The starting design is a 122-residue nanobody set against a probable acetyltransferase from Bacilli.

Target: MKITKACQADFEQIINIENTCFPPNEAASPEAMRKRIEIISDTFLVAFDNGKVLGYIVGPVTNSRYIDDELFEKVIPNRTGLPTQTILSLAVAPKAQGKGVATALLNELAKVSRVQGREIISLTCLERLKPYYKAHGYVDEGIAESVHGGEVWYNMTFNLNN

Starting nanobody: QVQLQESGGGSVQPGGSLTLSCAASGYTESLDQMGWFRQAPGKENEGVAAIWLGSGIITYADSVKGRFTISRDNAKDTVYLRMNSLKPEDTAIYYCASNEYEYRFFPPTWYWGQGTQVTVSS

The predicted pose of the binder on its target:
């Protein structure tokens, strides 16, 4: 398994995984994904095996500690000096399950974020995923402002300086 | 754990019909998607049809639109794939698959059935 930056040649496999893993009203649009590959490829990481995309992780860098819902709608270039690496999407192909792909992607993003001088990684998740992210060193910082999908979301952060 | 059991596979002539069923058992309350994948000899596993159980949203692969219909039993935990106008290229092992809704921040855990063979030939 090899992890590299996303490029446009990966787009079709990436969008297929996105549409398989998430319902149509939650999956990122093809347009949003193309823009993410174009604009934030340095924080758009793809796991490969023998030319096959196994999974990916993506998020822009921001000034805010917590994810704003606007980040899902528009792509902002990653600027130097901003403190927060976000995760907007983490997906694994169904047939790649059980190979440690998600953990490898999380670890590689942390490595990239440290090299870029970021302070934290920030995501939101449903309550049932808090134990998973806590096991990966994330801290529960309370209920997020998002009401997306009528759900209660939790802000989870990972301190890159520890 | 969730277990998925397919049935209804078999052999038919081109233009024929089959209905596959998939019954889920175990801890099914967390399931959010049920659907069908297929794998033809020497080909990659591909999605065929899916239904998201909470929203009722249904999706189909382009190759089966208008010919296949996914549905579910109102009593829950069972989905059906009615396959009409079958073609030789529909020959494959059909797998029921299901996952828990994880909404873009965690790859879903997939549960797979054992597969059921569908053969379309003269």
């Amino acid at each position: 398994m090899k992890i590299t930056k996303a490029c446009q040649a990966d787009f079709e496999q990436i969008i297929n995984i996105e549409n398989t893993c998430f319902p149509p009203n939650e999956a990122a649009s093809p347009e949003a994904m193309r823009k993410r590959i174009e604009i934030i490829s340095d924080t758009f990481l793809v796991a490969f095996d023998n030319g096959k995309v196994l999974g990916y992780i993506v998020g822009p860098v921001t000034n805010s500690r917590y994810i704003d819902d606007e980040l899902f709608e528009k792509v902002i270039p990653n600027r130097t000096g901003l403190p927060t690496q976000t995760i907007l999407s983490l997906a694994v192909a169904p047939k790649a399950q059980g190979k440690g792909v998600a953990t490898a992607l999380l670890n590689e993003l942390a490595k990239v974020s440290r090299v870029q001088g970021r302070e934290i990684i920030s995501l939101t998740c449903l309550e049932r995923l808090k134990p998973y992210y806590k096991a990966h060193g994330y801290v529960d910082e309370g209920i997020a402002e998002s009401v997306h999908g009528g759900e209660v979301w939790y802000n989870m952060t990972f301190n890159l300086n520890n | 754990q969730v277990q998925l059991q397919e049935s209804g596979g078999g052999s038919v002539q081109p233009g024929g019909s089959l209905t596959l069923s998939c019954a889920a058992s175990g801890y099914t309350e967390s399931l959010d998607q049920m659907g069908w994948f297929r794998q033809a000899p020497g080909k990659e596993n591909e999605g065929v049809a899916a239904i998201w159980l909470g929203s009722g949203i249904i999706t189909y692969a382009d190759s089966v639109k208008g010919r296949f219909t996914i549905s579910r039993d109102n009593a829950k935990d069972t989905v059906y794939l009615r396959m009409n106008s079958l073609k030789p290229e529909d020959t494959a092992i059909y797998y029921c698959a299901s996952n828990e809704y994880e909404y873009r921040f965690f790859p879903p855990t997939w549960y797979w059935g054992q597969g059921t063979q569908v053969t379309v030939s003269s």

Residues are numbered sequentially along each chain, with no antibody scheme. All structures and binding effects here come from computation, not experiment.

The binder's CDR3 loop supplies most of the interface. Its R104 pairs backbone to backbone with the target's L90, while its F105, F106 and P107 sit against largely hydrophobic target residues, including I87, L129 and V92. The binder's W52 covers the target's F22, P23 and P24, and its W110 rests on the target's T20 and P94. Each variant mutates the template, the best binder so far, and is compared with it.

## Positions 105 and 106

What happens with F to N at position 105 and F to V at position 106?

The modelled interaction gets much stronger, and this variant becomes the template. F105 lay against the target's F72, I87, L88, T124 and W153. N105 gives up that packing but hydrogen-bonds to the target's T124 backbone, keeping its own backbone bond to Y133. V106 retains the target's L129 and Y132 and adds Y133. Smaller side chains may seat the loop better, though neither mutation can be credited alone.

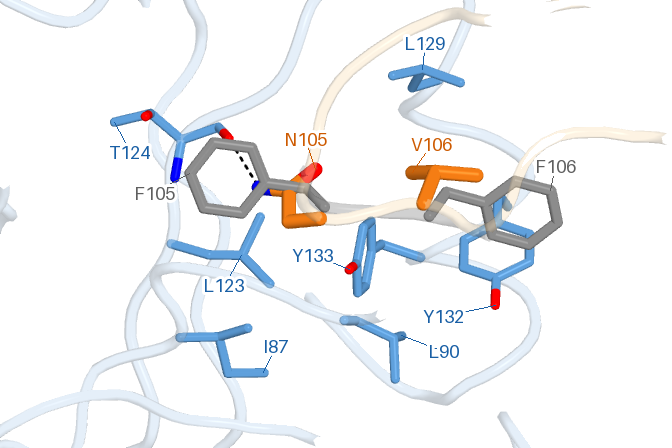
F to N at position 105 and F to V at position 106 near the target's T124, L129 and Y133, with old side chains gray, new ones orange and target residues blue. In every panel, a dashed line is a polar contact in that particular model; some don't hold up in repeat predictions, and the text doesn't count them.

## Positions 57, 103 and 105

How does the template take I to K at position 57, Y to L at position 103 and N to S at position 105?

By the score, the variant is far inferior. It cannot be placed reliably, so its contacts are unknown. Serine may be too short to reach the target's T124 backbone, and lysine brings charge to a nonpolar contact with the target's P24.

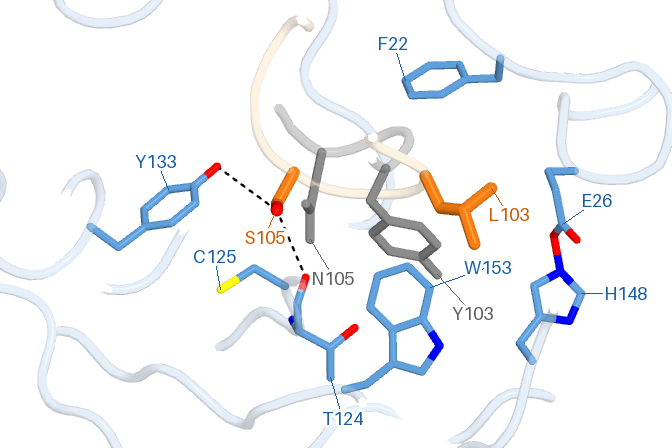
N to S at position 105 and Y to L at position 103, near the target's T124, Y133 and W153.

## Positions 58, 99 and 105

What follows from I to L at position 58, N to F at position 99 and N to F at position 105?

The modelled interaction weakens sharply. No dependable binding geometry emerges. Phenylalanine at 105 cannot make asparagine's hydrogen bond to the target's T124, but the starting design accommodated it, so the new bulk at 99, beside the target's T20 and C21, may also matter.

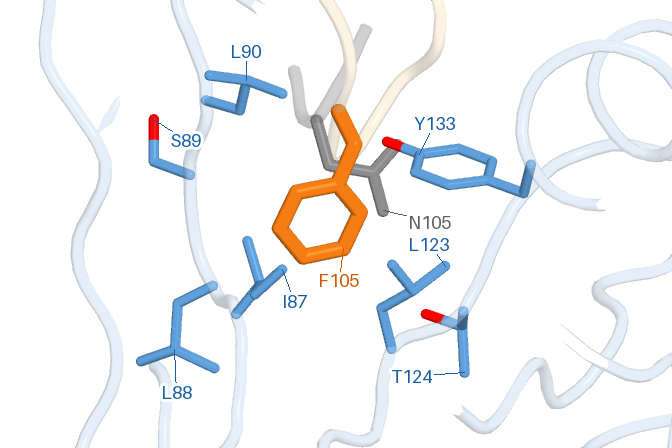
N to F at position 105, among the target's I87, L88, T124 and Y133.

## Positions 103, 107 and 108

What about Y to L at position 103, P to D at position 107 and P to T at position 108?

This variant is far inferior by the score. L103 still meets the target's W153, but D107 only grazes a patch where proline nestled against the target's L90, V92 and A102. T108 trades packing with the target's C21 and F22 for a backbone bond to Q97. Losing both prolines probably loosens the loop.

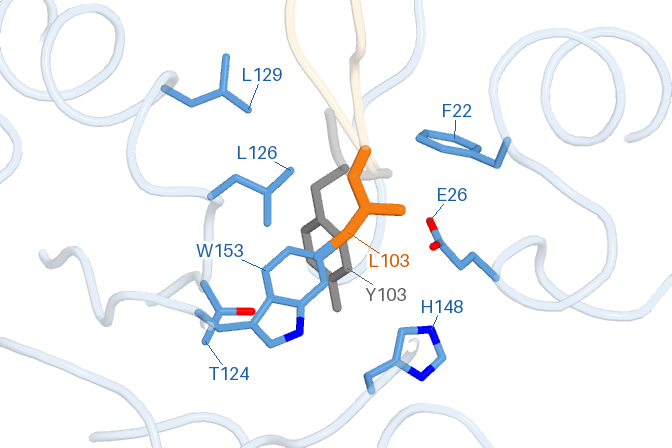
Y to L at position 103, near the target's E26, L129 and W153.

## Positions 33, 101 and 104

What do Q to L at position 33, Y to W at position 101 and R to L at position 104 do?

They make the modelled interaction much weaker. The variant's placement is uncertain. Leucine side chains cannot supply the hydrogen bonds that Q33 and R104 made to the target backbone at T20 and E26, respectively, and tryptophan may crowd the target's F22 and P23.

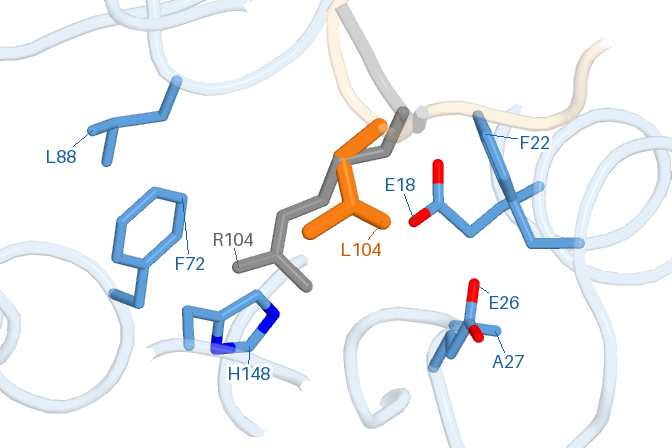
R to L at position 104, near the target's E18, F22, E26 and F72.

## Positions 57, 101 and 108

How do I to F at position 57, Y to F at position 101 and P to A at position 108 fare?

The result is far inferior by the score. F57 keeps the target's P24 and adds N25, but F101 leaves the target's F22, P23 and E26, and A108 loses C21 and F22. The binder's E102 also loses its salt bridge to the target's R128. Small chemical changes seem enough to unsettle CDR3.

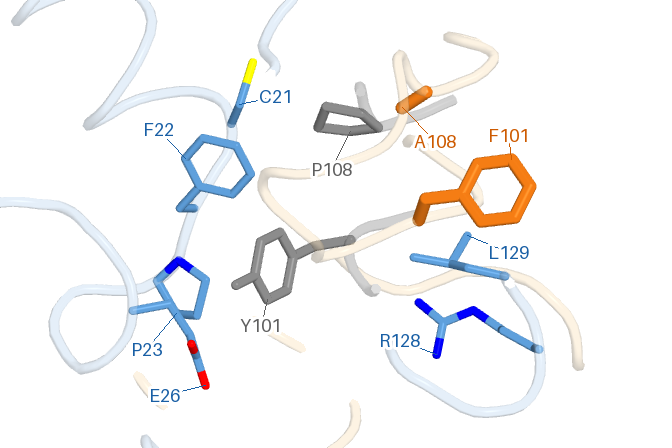
Y to F at position 101 and P to A at position 108, near the target's C21, F22, P23 and R128.

## Positions 57, 103 and 107

What comes of I to Y at position 57, Y to L at position 103 and P to N at position 107?

A much weaker modelled interaction results. Y57 keeps the target's P24, while L103 moves from the target's W153 to L126 and L129. N107 abandons the target's L90, V92 and A102 for C21, suggesting that a polar amide suits proline's hydrophobic site poorly.

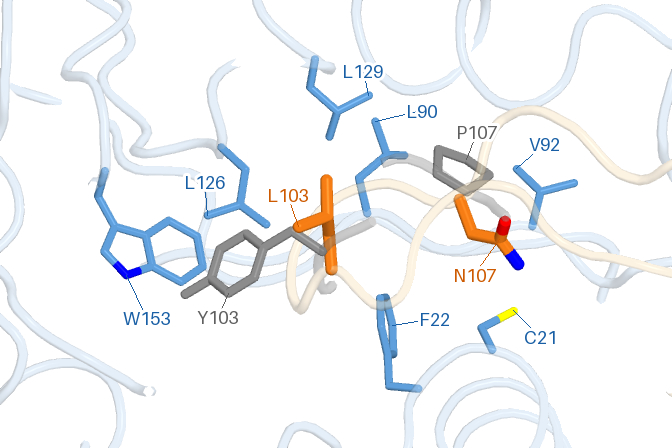
Y to L at position 103 and P to N at position 107, near the target's C21, V92, L129 and W153.

## Positions 103, 104 and 107

What is the effect of Y to W at position 103, R to W at position 104 and P to F at position 107?

By the score, this combination is far inferior. The new rings find partners, with W103 hydrogen-bonding to the target's E26 and F107 reaching Y132. However, W104 lacks arginine's bonds to the target backbone at E26 and L90, and the binder's V106 loses the target's L129 and Y132. The bulk probably displaces the loop.

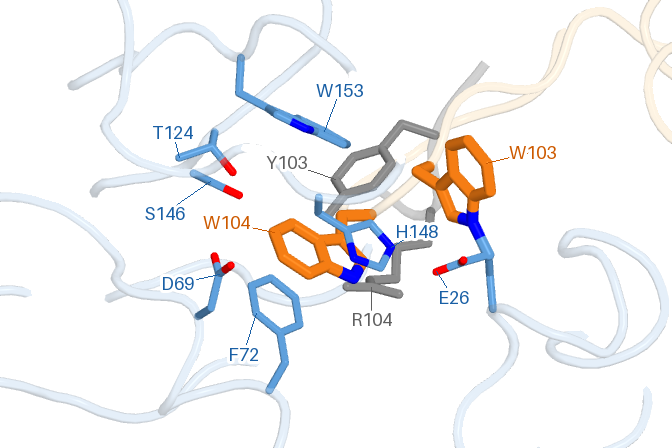
R to W at position 104 and Y to W at position 103, near the target's E26, F72, H148 and W153.

## Positions 103, 107 and 108

How does the design respond to Y to F at position 103, P to R at position 107 and P to A at position 108?

The modelled interaction gets weaker. The binder shifts, and R107 forms a salt bridge with the target's E26 and backbone bonds with L90 and V92. F103 keeps the target's W153, but A108 makes only glancing contact, and the binder's Y101 loses the target's F22, P23 and E26. The new bonds apparently do not repay the lost packing.

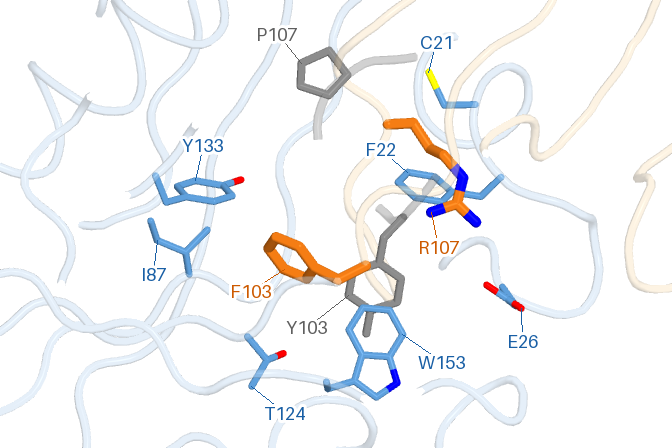
P to R at position 107 and Y to F at position 103, near the target's C21, F22, E26 and W153.

## Positions 106 and 110

What happens after V to Y at position 106 and W to S at position 110?

The variant comes out far inferior by the score. Its position on the target is unresolved. Serine cannot cover the target's T20, C21 and P94 as tryptophan did, and tyrosine may fit poorly between the target's L129, Y132 and Y133.

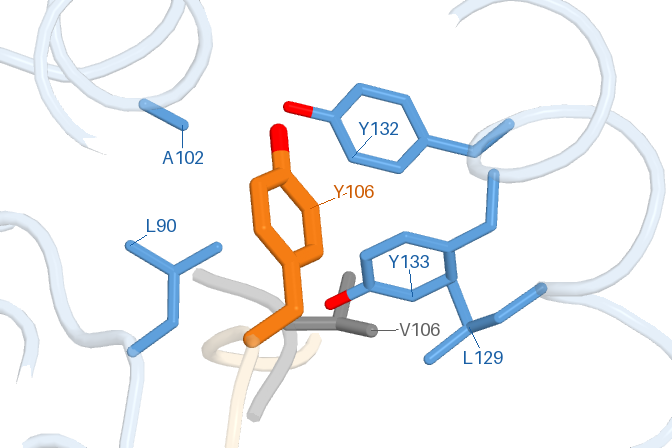
V to Y at position 106, beside the target's L129, Y132 and Y133.

## Positions 58, 100 and 104

What do I to L at position 58, E to R at position 100 and R to K at position 104 bring?

The modelled interaction gets stronger, and all three mutations enter the template. K104 preserves arginine's positive charge, its packing with the target's F22 and F72, and its bonds to E26 and L90. It also adds a backbone bond to the target's S89. That may explain the gain, although positions 58 and 100, without lasting target contact before or after, could act indirectly.

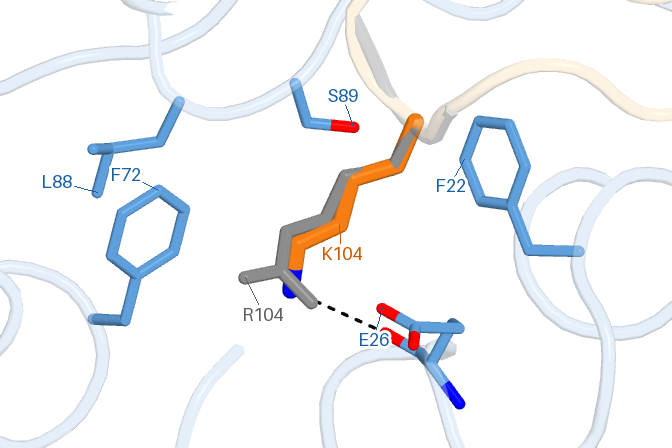
R to K at position 104, near the target's F22, E26, F72 and S89.

## Positions 52, 104 and 107

How do W to L at position 52, K to M at position 104 and P to L at position 107 turn out?

The modelled interaction becomes far weaker. There is no trustworthy complex to inspect. Methionine resembles lysine in shape but lacks the amine that bonded to the target's E26 backbone. Leucine offers less surface than W52 to the target's F22, P23 and P24, and less rigidity than P107.

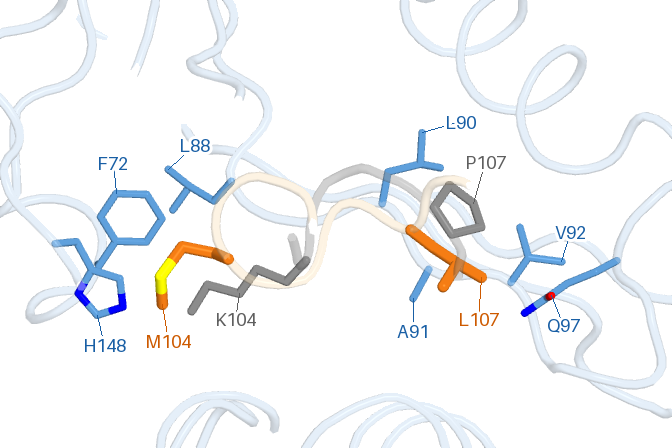
K to M at position 104 and P to L at position 107, near the target's F72, L90 and V92.

## Positions 33, 107 and 109

What about Q to S at position 33, P to V at position 107 and T to S at position 109?

By the score, the variant is greatly inferior. It settles into no reliable arrangement. Serine at 33 may fall short of the target's T20 backbone. Valine is nonpolar enough for the target's L90 and V92, but does not constrain the loop as proline does.

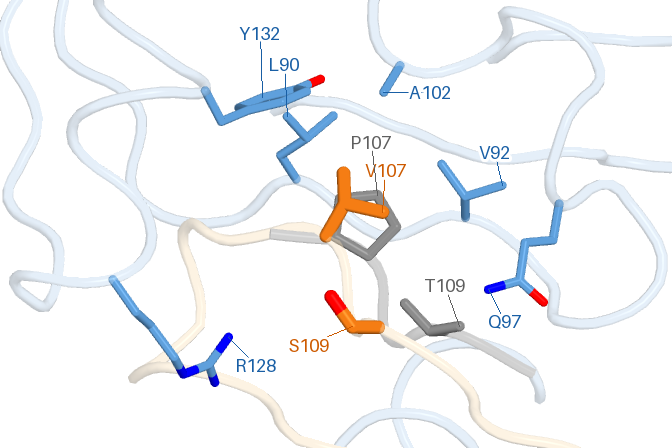
P to V at position 107 and T to S at position 109, near the target's L90, V92 and Q97.

## Positions 99, 103 and 104

Where do N to F at position 99, Y to S at position 103 and K to Q at position 104 lead?

They lead to a much weaker modelled interaction. The binding mode is uncertain. Glutamine can donate hydrogen bonds but has no positive charge to offer near the target's E26, and serine leaves little to lay against the target's W153. Crowding from F99 is also possible.

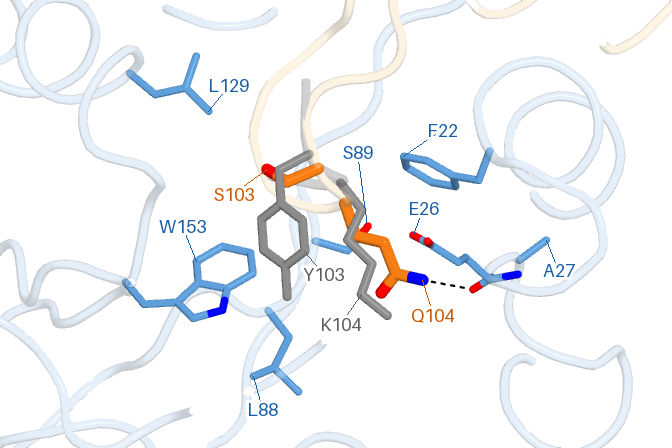
K to Q at position 104 and Y to S at position 103, near the target's F22, E26 and W153.

## Positions 33, 34 and 103

What results from Q to M at position 33, M to R at position 34 and Y to G at position 103?

The variant is far inferior by the score. M33 loses the hydrogen bond to the target's T20, and G103 loses the target's W153. The binder's K104 gains a salt bridge to the target's E18, apparently too little compensation. Position 34 stays off the target, though arginine there could disturb the nanobody's core.

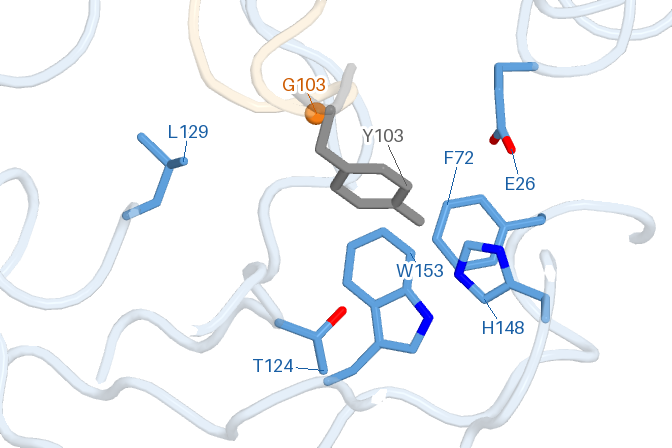
Y to G at position 103, near the target's E26, L129 and W153.

## Positions 32, 103 and 109

How do D to S at position 32, Y to L at position 103 and T to I at position 109 compare with the template?

The variant is superior by the score and becomes the template. L103 keeps the target's W153 and adds C125 and L129, a plausible fit for a branched nonpolar side chain. The binder's Y101 gains a hydrogen bond to the target's E26, and its K104 a salt bridge to the target's E18. Position 32 stays off the target and 109 still just brushes its Q97, though either may contribute. Earlier losses with L103 may therefore reflect the accompanying mutations.

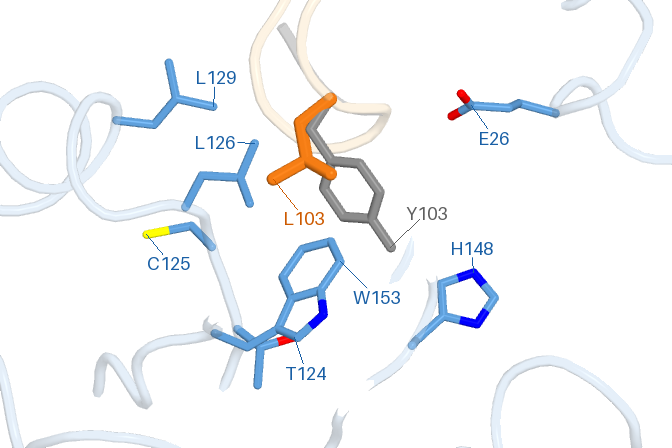
Y to L at position 103, near the target's C125, L129 and W153.

## Positions 105 and 110

What follows from N to E at position 105 and W to R at position 110?

The modelled interaction gets far weaker. No credible placement is found. Glutamate cannot donate a hydrogen bond to the target's T124 backbone as asparagine can, and arginine replaces the broad ring over the target's T20, C21 and P94 with a flexible, charged chain.

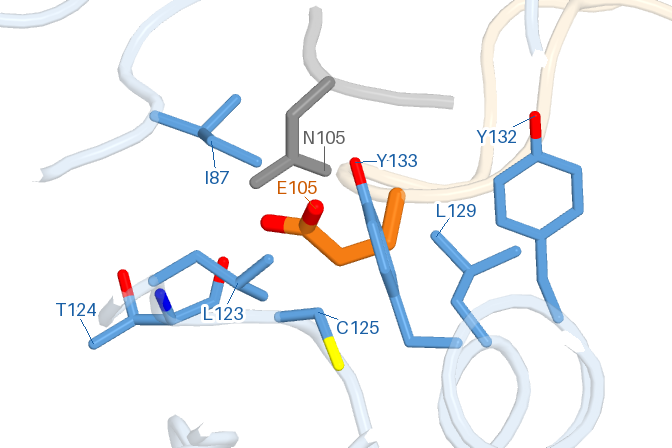
N to E at position 105, laid onto the template's pose near the target's T124, L129 and Y133.

## What the predictions favor

The best design overall carries S32, L58, R100, L103, K104, N105, V106 and I109. It is far superior to the start by the score, and its interface is predicted with confidence.

Final nanobody: QVQLQESGGGSVQPGGSLTLSCAASGYTESLSQMGWFRQAPGKENEGVAAIWLGSGILTYADSVKGRFTISRDNAKDTVYLRMNSLKPEDTAIYYCASNRYELKNVPPIWYWGQGTQVTVSS

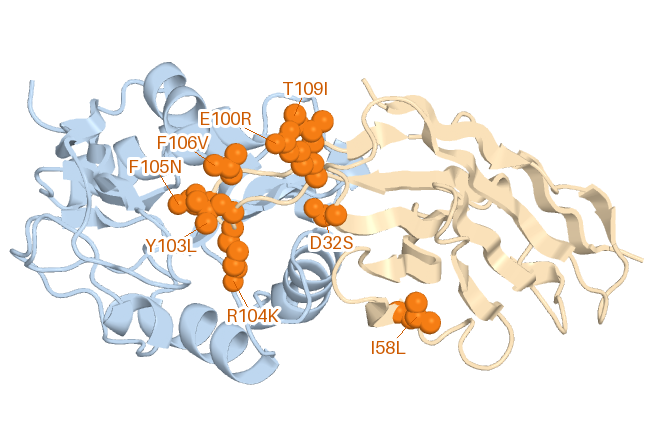
The final complex, with the target pale blue, the binder pale orange and side chains that differ from the start as orange spheres.

The predictions favor a CDR3 that combines compact nonpolar side chains with hydrogen bonds to the target's backbone. That means leucine at 103 against the target's C125, L129 and W153, and lysine at 104 near its E18 and E26, with backbone bonds to S89 and L90. Asparagine at 105 bonds to the target's T124, and valine at 106 fits its L129, Y132 and Y133.

They also favor keeping the binder's P107 and P108 against the target's L90, V92 and C21, its W52 and Y101 around the target's F22 and P23, its W110 over the target's P94, and its Q33 bonded to the target's T20.

They disfavor removing either proline or tryptophan, neutralizing position 104, shrinking 103 to serine or glycine, and crowding the loop with large rings. Because every variant combines mutations, these preferences are inferences from combinations rather than isolated effects.